Nanobody substitutions against an NfeD-like C-terminal domain

The binder covered a surface of short strands and adjoining loops on an NfeD-like C-terminal domain-containing protein from Actinomycetota. This surface mixed aliphatic side chains with polar and charged ones and ran out toward the C-terminus. All structures and outcomes were computed, with each change judged by how a structure prediction rated the interface.

Target: MTPTSPLGSQVPDDASQDLVGTIGWVTVPIVIGHPGEVVVPVRGGTEAFAAWSDEPVAKNTRVVVVECRTARSVSVSPLNLG

Starting nanobody: EVQLVESGGGLVQPGGSLRLSCAASGVTSSAIGMGWFRQAPGKGREFVATHKVSGYGGRTNYADSVKGRFTISRDNAGNSVYLQMNSLRAEDTAVYYCLFVFRSPRNPGVVDSYWGQGTQVTVSS

Predicted complex (target, then binder):
Amino acid sequence: MTPTSPLGSQVPDDASQDLVGTIGWVTVPIVIGHPGEVVVPVRGGTEAFAAWSDEPVAKNTRVVVVECRTARSVSVSPLNLG
Amino acid sequence: EVQLVESGGGLVQPGGSLRLSCAASGVTSSAIGMGWFRQAPGKGREFVATHKVSGYGGRTNYADSVKGRFTISRDNAGNSVYLQMNSLRAEDTAVYYCLFVFRSPRNPGVVDSYWGQGTQVTVSS
Repeated sequence: MTPTSPLGSQVPDDASQDLVGTIGWVTVPIVIGHPGEVVVPVRGGTEAFAAWSDEPVAKNTRVVVVECRTARSVSVSPLNLG
Repeated sequence: EVQLVESGGGLVQPGGSLRLSCAASGVTSSAIGMGWFRQAPGKGREFVATHKVSGYGGRTNYADSVKGRFTISRDNAGNSVYLQMNSLRAEDTAVYYCLFVFRSPRNPGVVDSYWGQGTQVTVSS
């Protein structure tokens, strides 16, 4: 099986990198030492991810994804609008 | 129509400095957040820095790989963002993109994000 097109740069072994720079919102508050949850748009829908931040982030805060940690978890930076 | 104009990229030797600028025009409100991301050939997009707009003089966040070398800043109107890049290394070679996030003028609970076209930074002897 031959790998296909350059669209495959977004394929699973690097699929989490599509999320870096994506704007989402917090659905479960993030606290120091414990992840919360964010929802981000992905491929025509939305998906929920476990979310980590270096600072507490309240529910409904807009955030930007800064790192994809695993397939189901991200690091985020808050945009200070709750 | 919102337009972003990036500038300041170029070729620089290791240890050198560059200052990137990104100006937003066509906006009806102040940005709520802004940042810089970069992408090297064959790699995914990488976070560099964010600047959130807050009542405490703004707060910044940096990727570990650039902390202490790069500084994000913004103008008073929040319509321009800058990235001062010092002590540049070959690994900083990438296309750098600015990001602006605004509240939608029609639906304040909705945000709109905009990306610049990218500016090339090349660190090489």

Numbering ran sequentially along each chain, not by an antibody scheme. Initially, binder framework residues F37, R45, F47 and W115 covered target V20, G21, V64 and V66. CDR2 met target E55 and S77 through N80, while CDR3 reached I23, R62 and L79. Each round was compared with the baseline, the best design up to then.

Round 1 made R103M and V111Y in CDR3, and predicted affinity decreased sharply. Binder R103 had grazed target L81, and V111 had rested against target R62. The variant had no reliable pose, so neither the lost charge nor the added bulk could be singled out. Both substitutions were dropped.

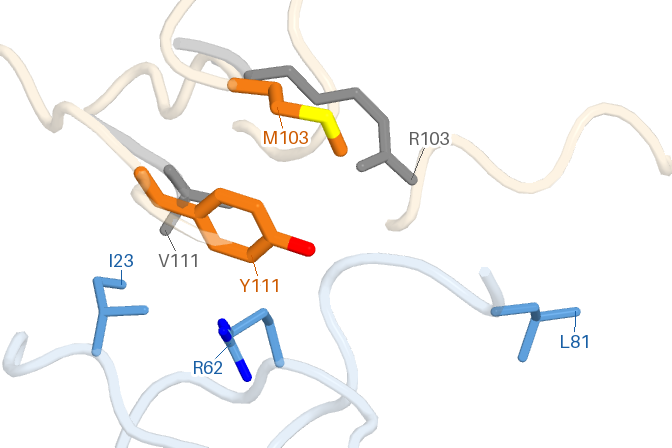
R103M and V111Y near target I23, R62 and L81, with old side chains gray, new ones orange and target residues blue. These views use one predicted model apiece and draw its polar contacts as dashes; the description keeps to bonds found in a majority of the models.

Round 2 combined K52N and V53N in CDR2 with V111Y. Predicted affinity decreased, and the baseline stood. Binder N52 hydrogen-bonded to the target's P78 backbone but, being short and neutral, could not replace lysine's salt bridge to E55, a plausible cost. N53 remained peripheral. Binder Y111 lay against target R62 and L81 in a shifted pose, so tyrosine there did not always prevent docking.

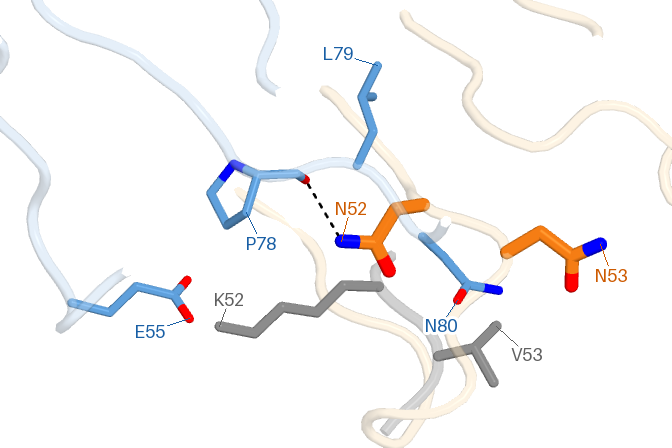
K52N and V53N beside target E55, P78, L79 and N80.

Round 3 introduced S54R in CDR2 with V101T and S113T in CDR3, giving a large decrease in predicted affinity. No dependable pose emerged, and the set was discarded. Of the original residues, only V101 had made substantial contact, with target I23 and L79. A hydroxyl between those hydrophobic side chains may have been unfavorable, but it was not tested alone.

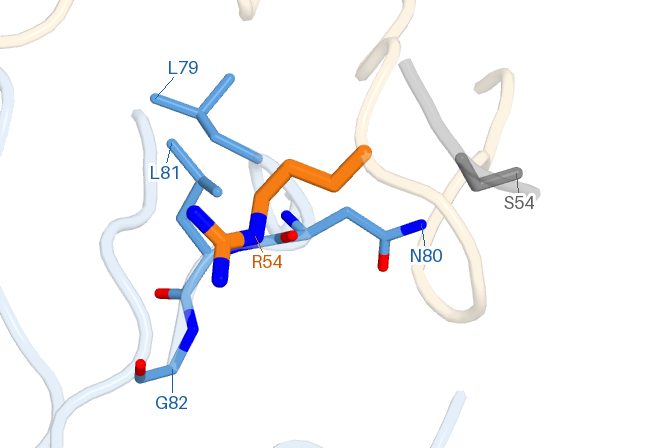
S54R laid onto the earlier pose, near target L79, N80, L81 and G82.

Round 4 paired G33Y in CDR1 with L99Y in CDR3, and predicted affinity increased. Both original residues had only skimmed the target. Now binder Y33 lay against target V64, S77 and L79, while Y99 covered G21 and V64 and hydrogen-bonded to the G21 backbone. The pose shifted, giving binder K52 hydrogen bonds to target S77 and P78 while drawing F37 off G21 and V64. The rings probably filled space left empty before, and the pair entered the baseline.

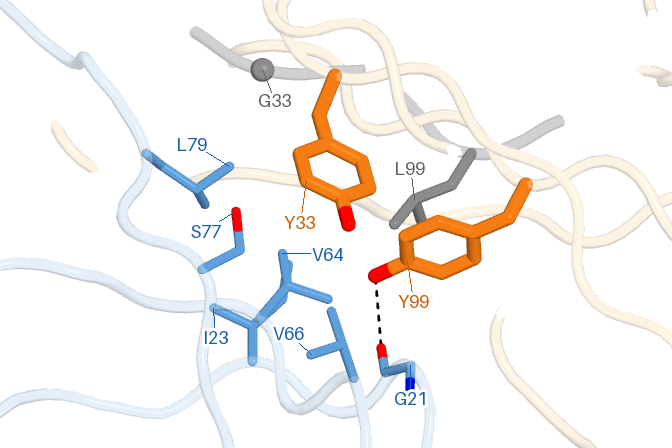
G33Y and L99Y against target G21, I23, V64, V66, S77 and L79.

With Y33D and R103Q in round 5, predicted affinity decreased steeply. The variant lacked a credible pose and was set aside. Aspartate replaced a ring with a charge beside hydrophobic target V64 and L79, and glutamine replaced an arginine that had hydrogen-bonded to the N80 and L81 backbone. Either could have been responsible.

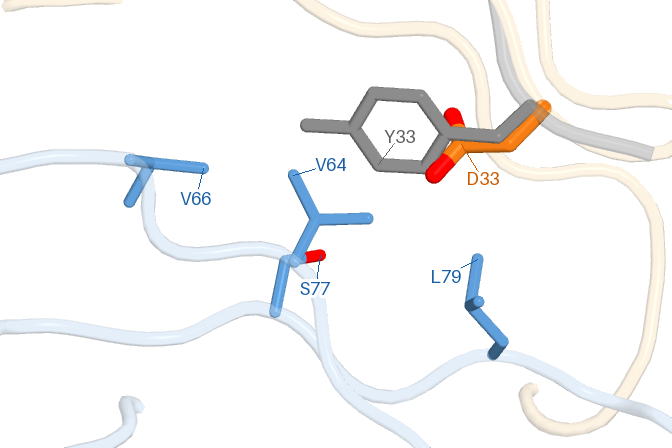
Y33D laid onto the earlier pose, near target V64, V66, S77 and L79.

Round 6 made V53A and S54D in CDR2 and G109S in CDR3. Predicted affinity increased, and all three were carried forward. Binder A53 and D54 had no persistent target contact, and S109 only brushed target R62, so the contacts did not explain the gain.

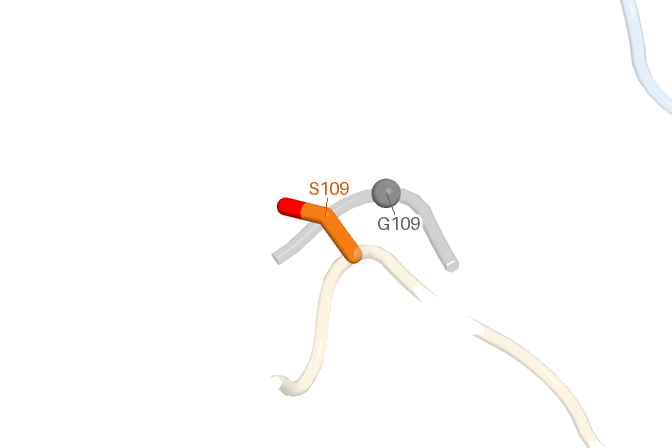
G109S, with no target residue close enough to be drawn.

Round 7 tried I32V in CDR1, leaving predicted affinity essentially unchanged. As the pose shifted, the smaller valine settled against target L81, which isoleucine had only grazed, and binder Y33 gained a hydrogen bond to target S77. These contacts brought no net benefit, and I32 was retained.

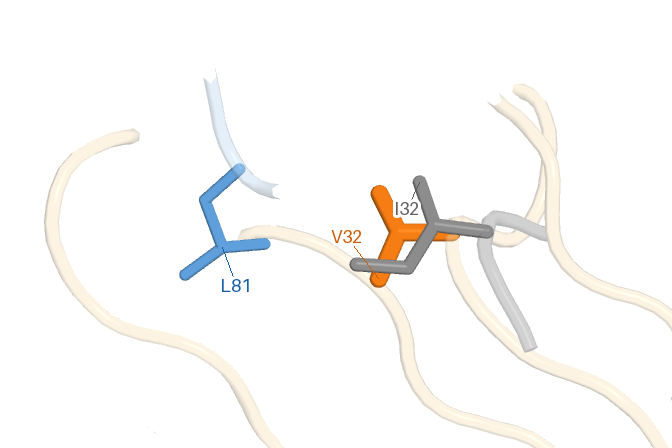
I32V next to target L81.

In round 8, Y99L and S113Y in CDR3 produced a large decrease in predicted affinity. Leucine lost the hydrogen bond to target G21 and scarcely reached V64. Binder Y113 leaned on target I23, but in the shifted pose V101 lost I23 and W115 lost V20. The new ring apparently did not compensate for the one removed, and may itself have interfered. Neither substitution was kept.

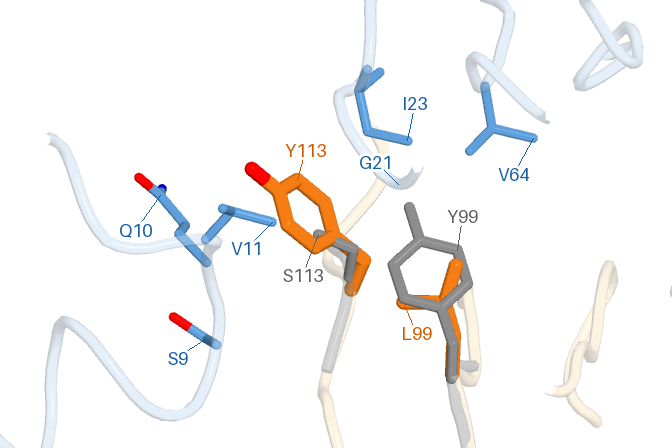
Y99L and S113Y near target G21, I23 and V64, with the old binder laid onto the new pose.

Round 9 tested Y99S and R103V, and predicted affinity decreased greatly. No trustworthy pose remained, so the baseline held. Serine was presumably too short to cover target G21 and V64, while valine had no side-chain donor to replace arginine's hydrogen bond to the L81 backbone.

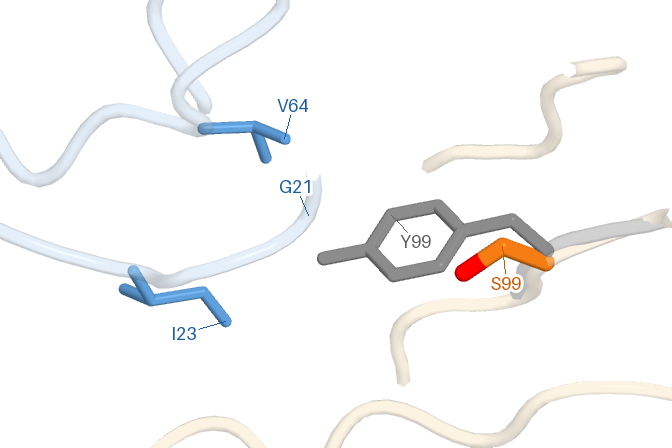
Y99S laid onto the earlier pose, near target G21, I23 and V64.

Round 10 made K52R alone. Predicted affinity increased, and the variant became the baseline. Arginine preserved the salt bridge to target E55 and the hydrogen bond to the P78 backbone, gave up the bond to S77, and lay along L79 and N80. With the shift in pose, binder Y33 bonded to target S77, I32 met L81, and the Y56 backbone bonded to N80. The longer, flat-ended side chain seemed to supply charge and surface coverage together.

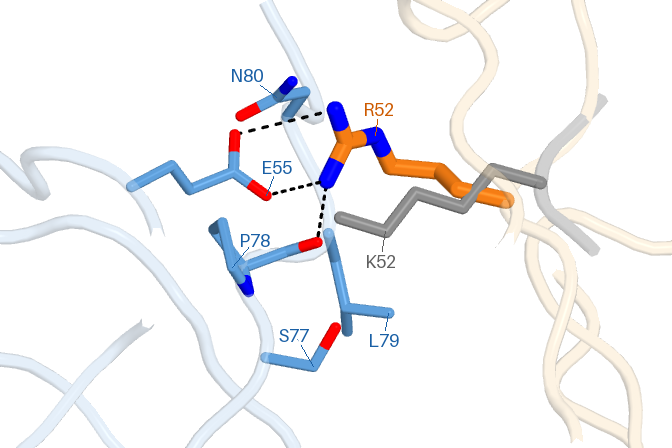
K52R among target E55, S77, P78, L79 and N80.

Round 11 combined R52L and Y56R in CDR2 with S109M, and a steep decrease in predicted affinity followed. Binder L52 still touched target L79 and N80 but could form neither the salt bridge nor the hydrogen bond. R56 lost tyrosine's hold on target N80 and L81, and M109 stayed marginal. The pose moved, probably because CDR2 had lost its polar anchors, and the variant was rejected.

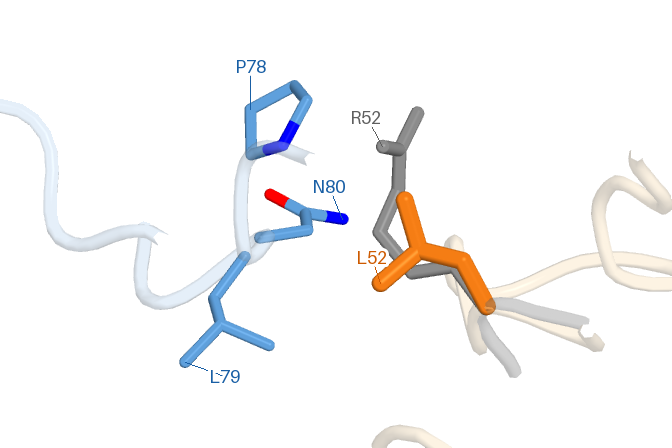
R52L near target P78, L79 and N80, with the old binder laid onto the new pose.

Y99F, in round 12, made no appreciable difference to predicted affinity. Phenylalanine still covered target G21 and V64. It could not hydrogen-bond to the G21 backbone, but binder S113 now did. The hydroxyl thus looked dispensable, at least with that serine nearby. The baseline kept Y99.

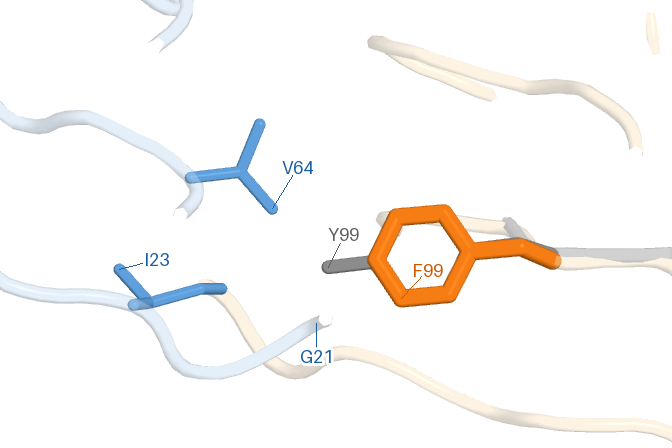
Y99F beside target G21, I23 and V64.

Round 13 made Y56F and R59G in CDR2. Predicted affinity decreased, and both were dropped. Binder F56 kept its backbone hydrogen bond to target N80 and its contact with L81, but no longer packed against N80. Glycine removed R59's salt bridge to target E55, perhaps the greater loss, though the effects were not separated.

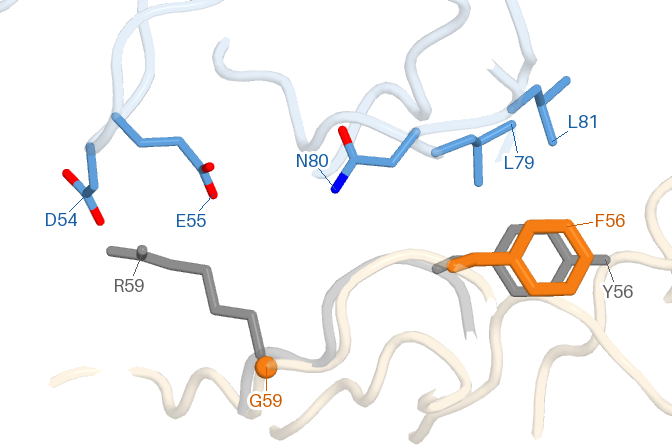
Y56F and R59G near target D54, E55, L79, N80 and L81.

Round 14 brought R52Y and G58Y in CDR2 and R106S in CDR3, with a decrease in predicted affinity. Binder Y52 offered target E55 only a neutral hydrogen bond, and in the shifted pose Y56 let go of target N80. Positions 58 and 106 made no lasting contact before or after, which pointed tentatively to position 52. The baseline was unchanged.

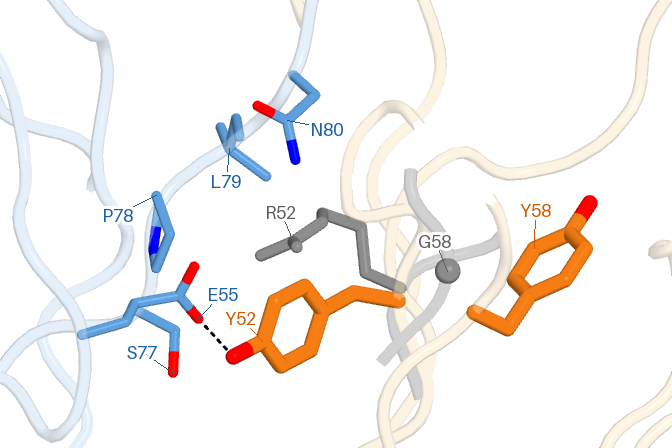
R52Y and G58Y near target E55, S77, P78, L79 and N80.

Round 15 tested Y99H alone, and predicted affinity decreased sharply. Histidine kept the hydrogen bond and contact with target G21 but lost V64. Set beside Y99F, this suggested that a larger, more hydrophobic ring reaching V64 mattered more than the hydrogen bond. Tyrosine stayed.

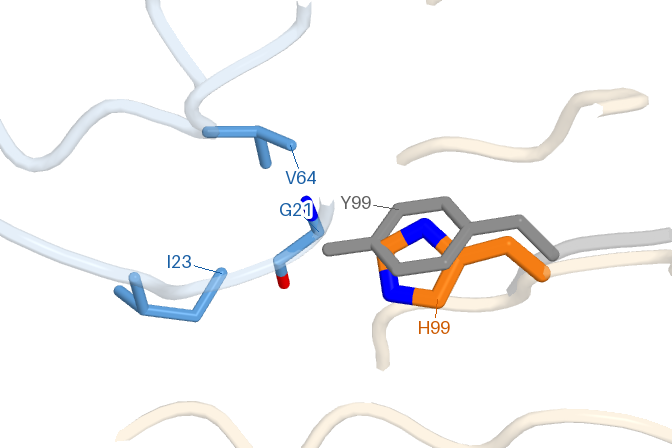
Y99H beside target G21, I23 and V64.

For R59E, V101I and V111A in round 16, the decrease in predicted affinity was large. Binder E59 lost contact with target E55, as might be expected of like charges. I101 still met target I23 and L79, but the small A111 hardly reached I23 and L81, which valine had covered. The pose shifted and CDR2 loosened from target N80. None of the three was adopted.

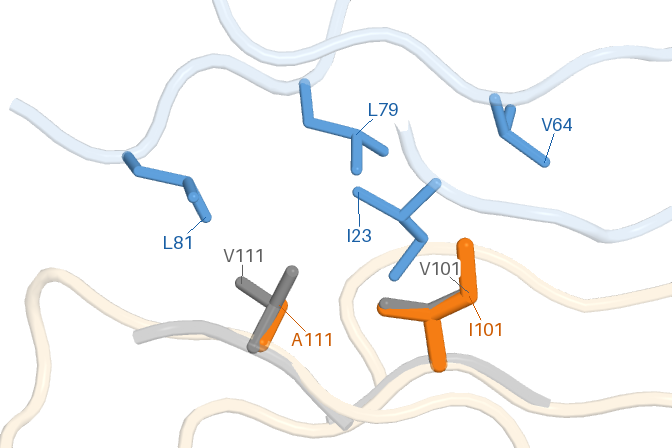
V101I and V111A near target I23, V64, L79 and L81, with the old binder laid onto the new pose.

Round 17 combined Y99F, V101Y and R103V. Predicted affinity decreased greatly, and the baseline remained. In a shifted pose, binder Y101 took over target V64 and the G21 hydrogen bond but left L79, while F99 lost steady contact. Binder V103 lost the bond to the target's L81 backbone. Since Y99F alone had been tolerated, crowding by Y101, loss of R103, or both were the likely causes.

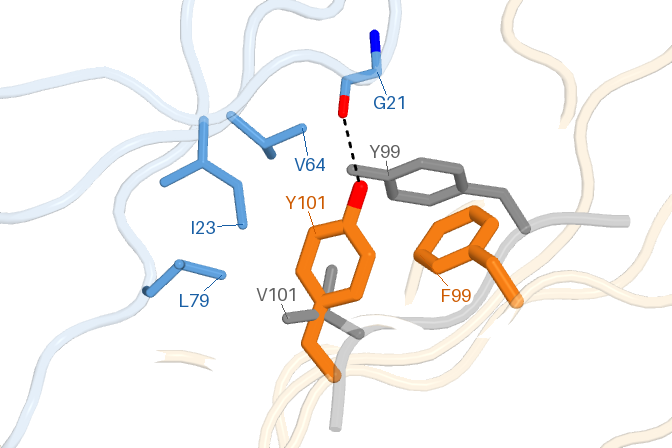
Y99F and V101Y near target G21, I23, V64 and L79.

The best design was that of round 10, carrying G33Y, K52R, V53A, S54D, L99Y and G109S. Its predicted affinity was far above that of the start, although its modelled interface was only moderately confident.

Final nanobody: EVQLVESGGGLVQPGGSLRLSCAASGVTSSAIYMGWFRQAPGKGREFVATHRADGYGGRTNYADSVKGRFTISRDNAGNSVYLQMNSLRAEDTAVYYCYFVFRSPRNPSVVDSYWGQGTQVTVSS

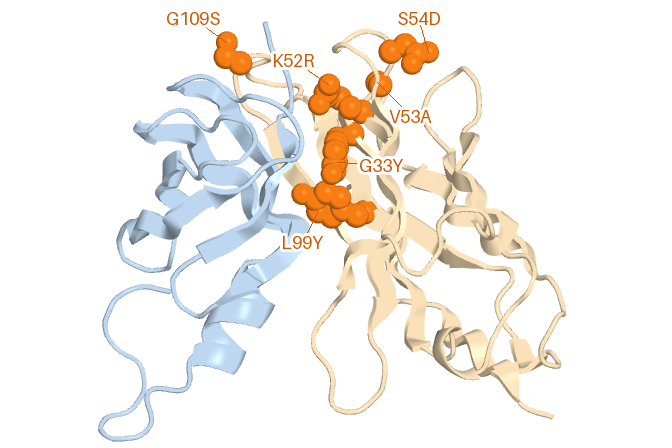
The whole final complex, with the target pale blue, the binder pale orange and side chains that differ from the start as orange spheres.

Overall, the predictions favored aromatic cover around target V64: tyrosine or phenylalanine at binder position 99, accompanied by Y33 across V64, S77 and L79. They favored positive charge facing target E55, with arginine preferred to lysine at binder position 52 and R59 alongside it. In the best model, binder V101 and V111 supplied compact hydrophobic contact with target I23, L79 and L81, I32 and Y56 lined the C-terminal loop, and R103 bonded to its backbone. Framework F37, F47 and W115 covered target V20, G21 and V66.

The clearest choice to avoid was histidine at position 99. On evidence from combined substitutions only, the predictions also disfavored leucine or serine there, aspartate at 33, neutral residues at 52, glycine or glutamate at 59, shrinking V111, and replacing V101 or R103.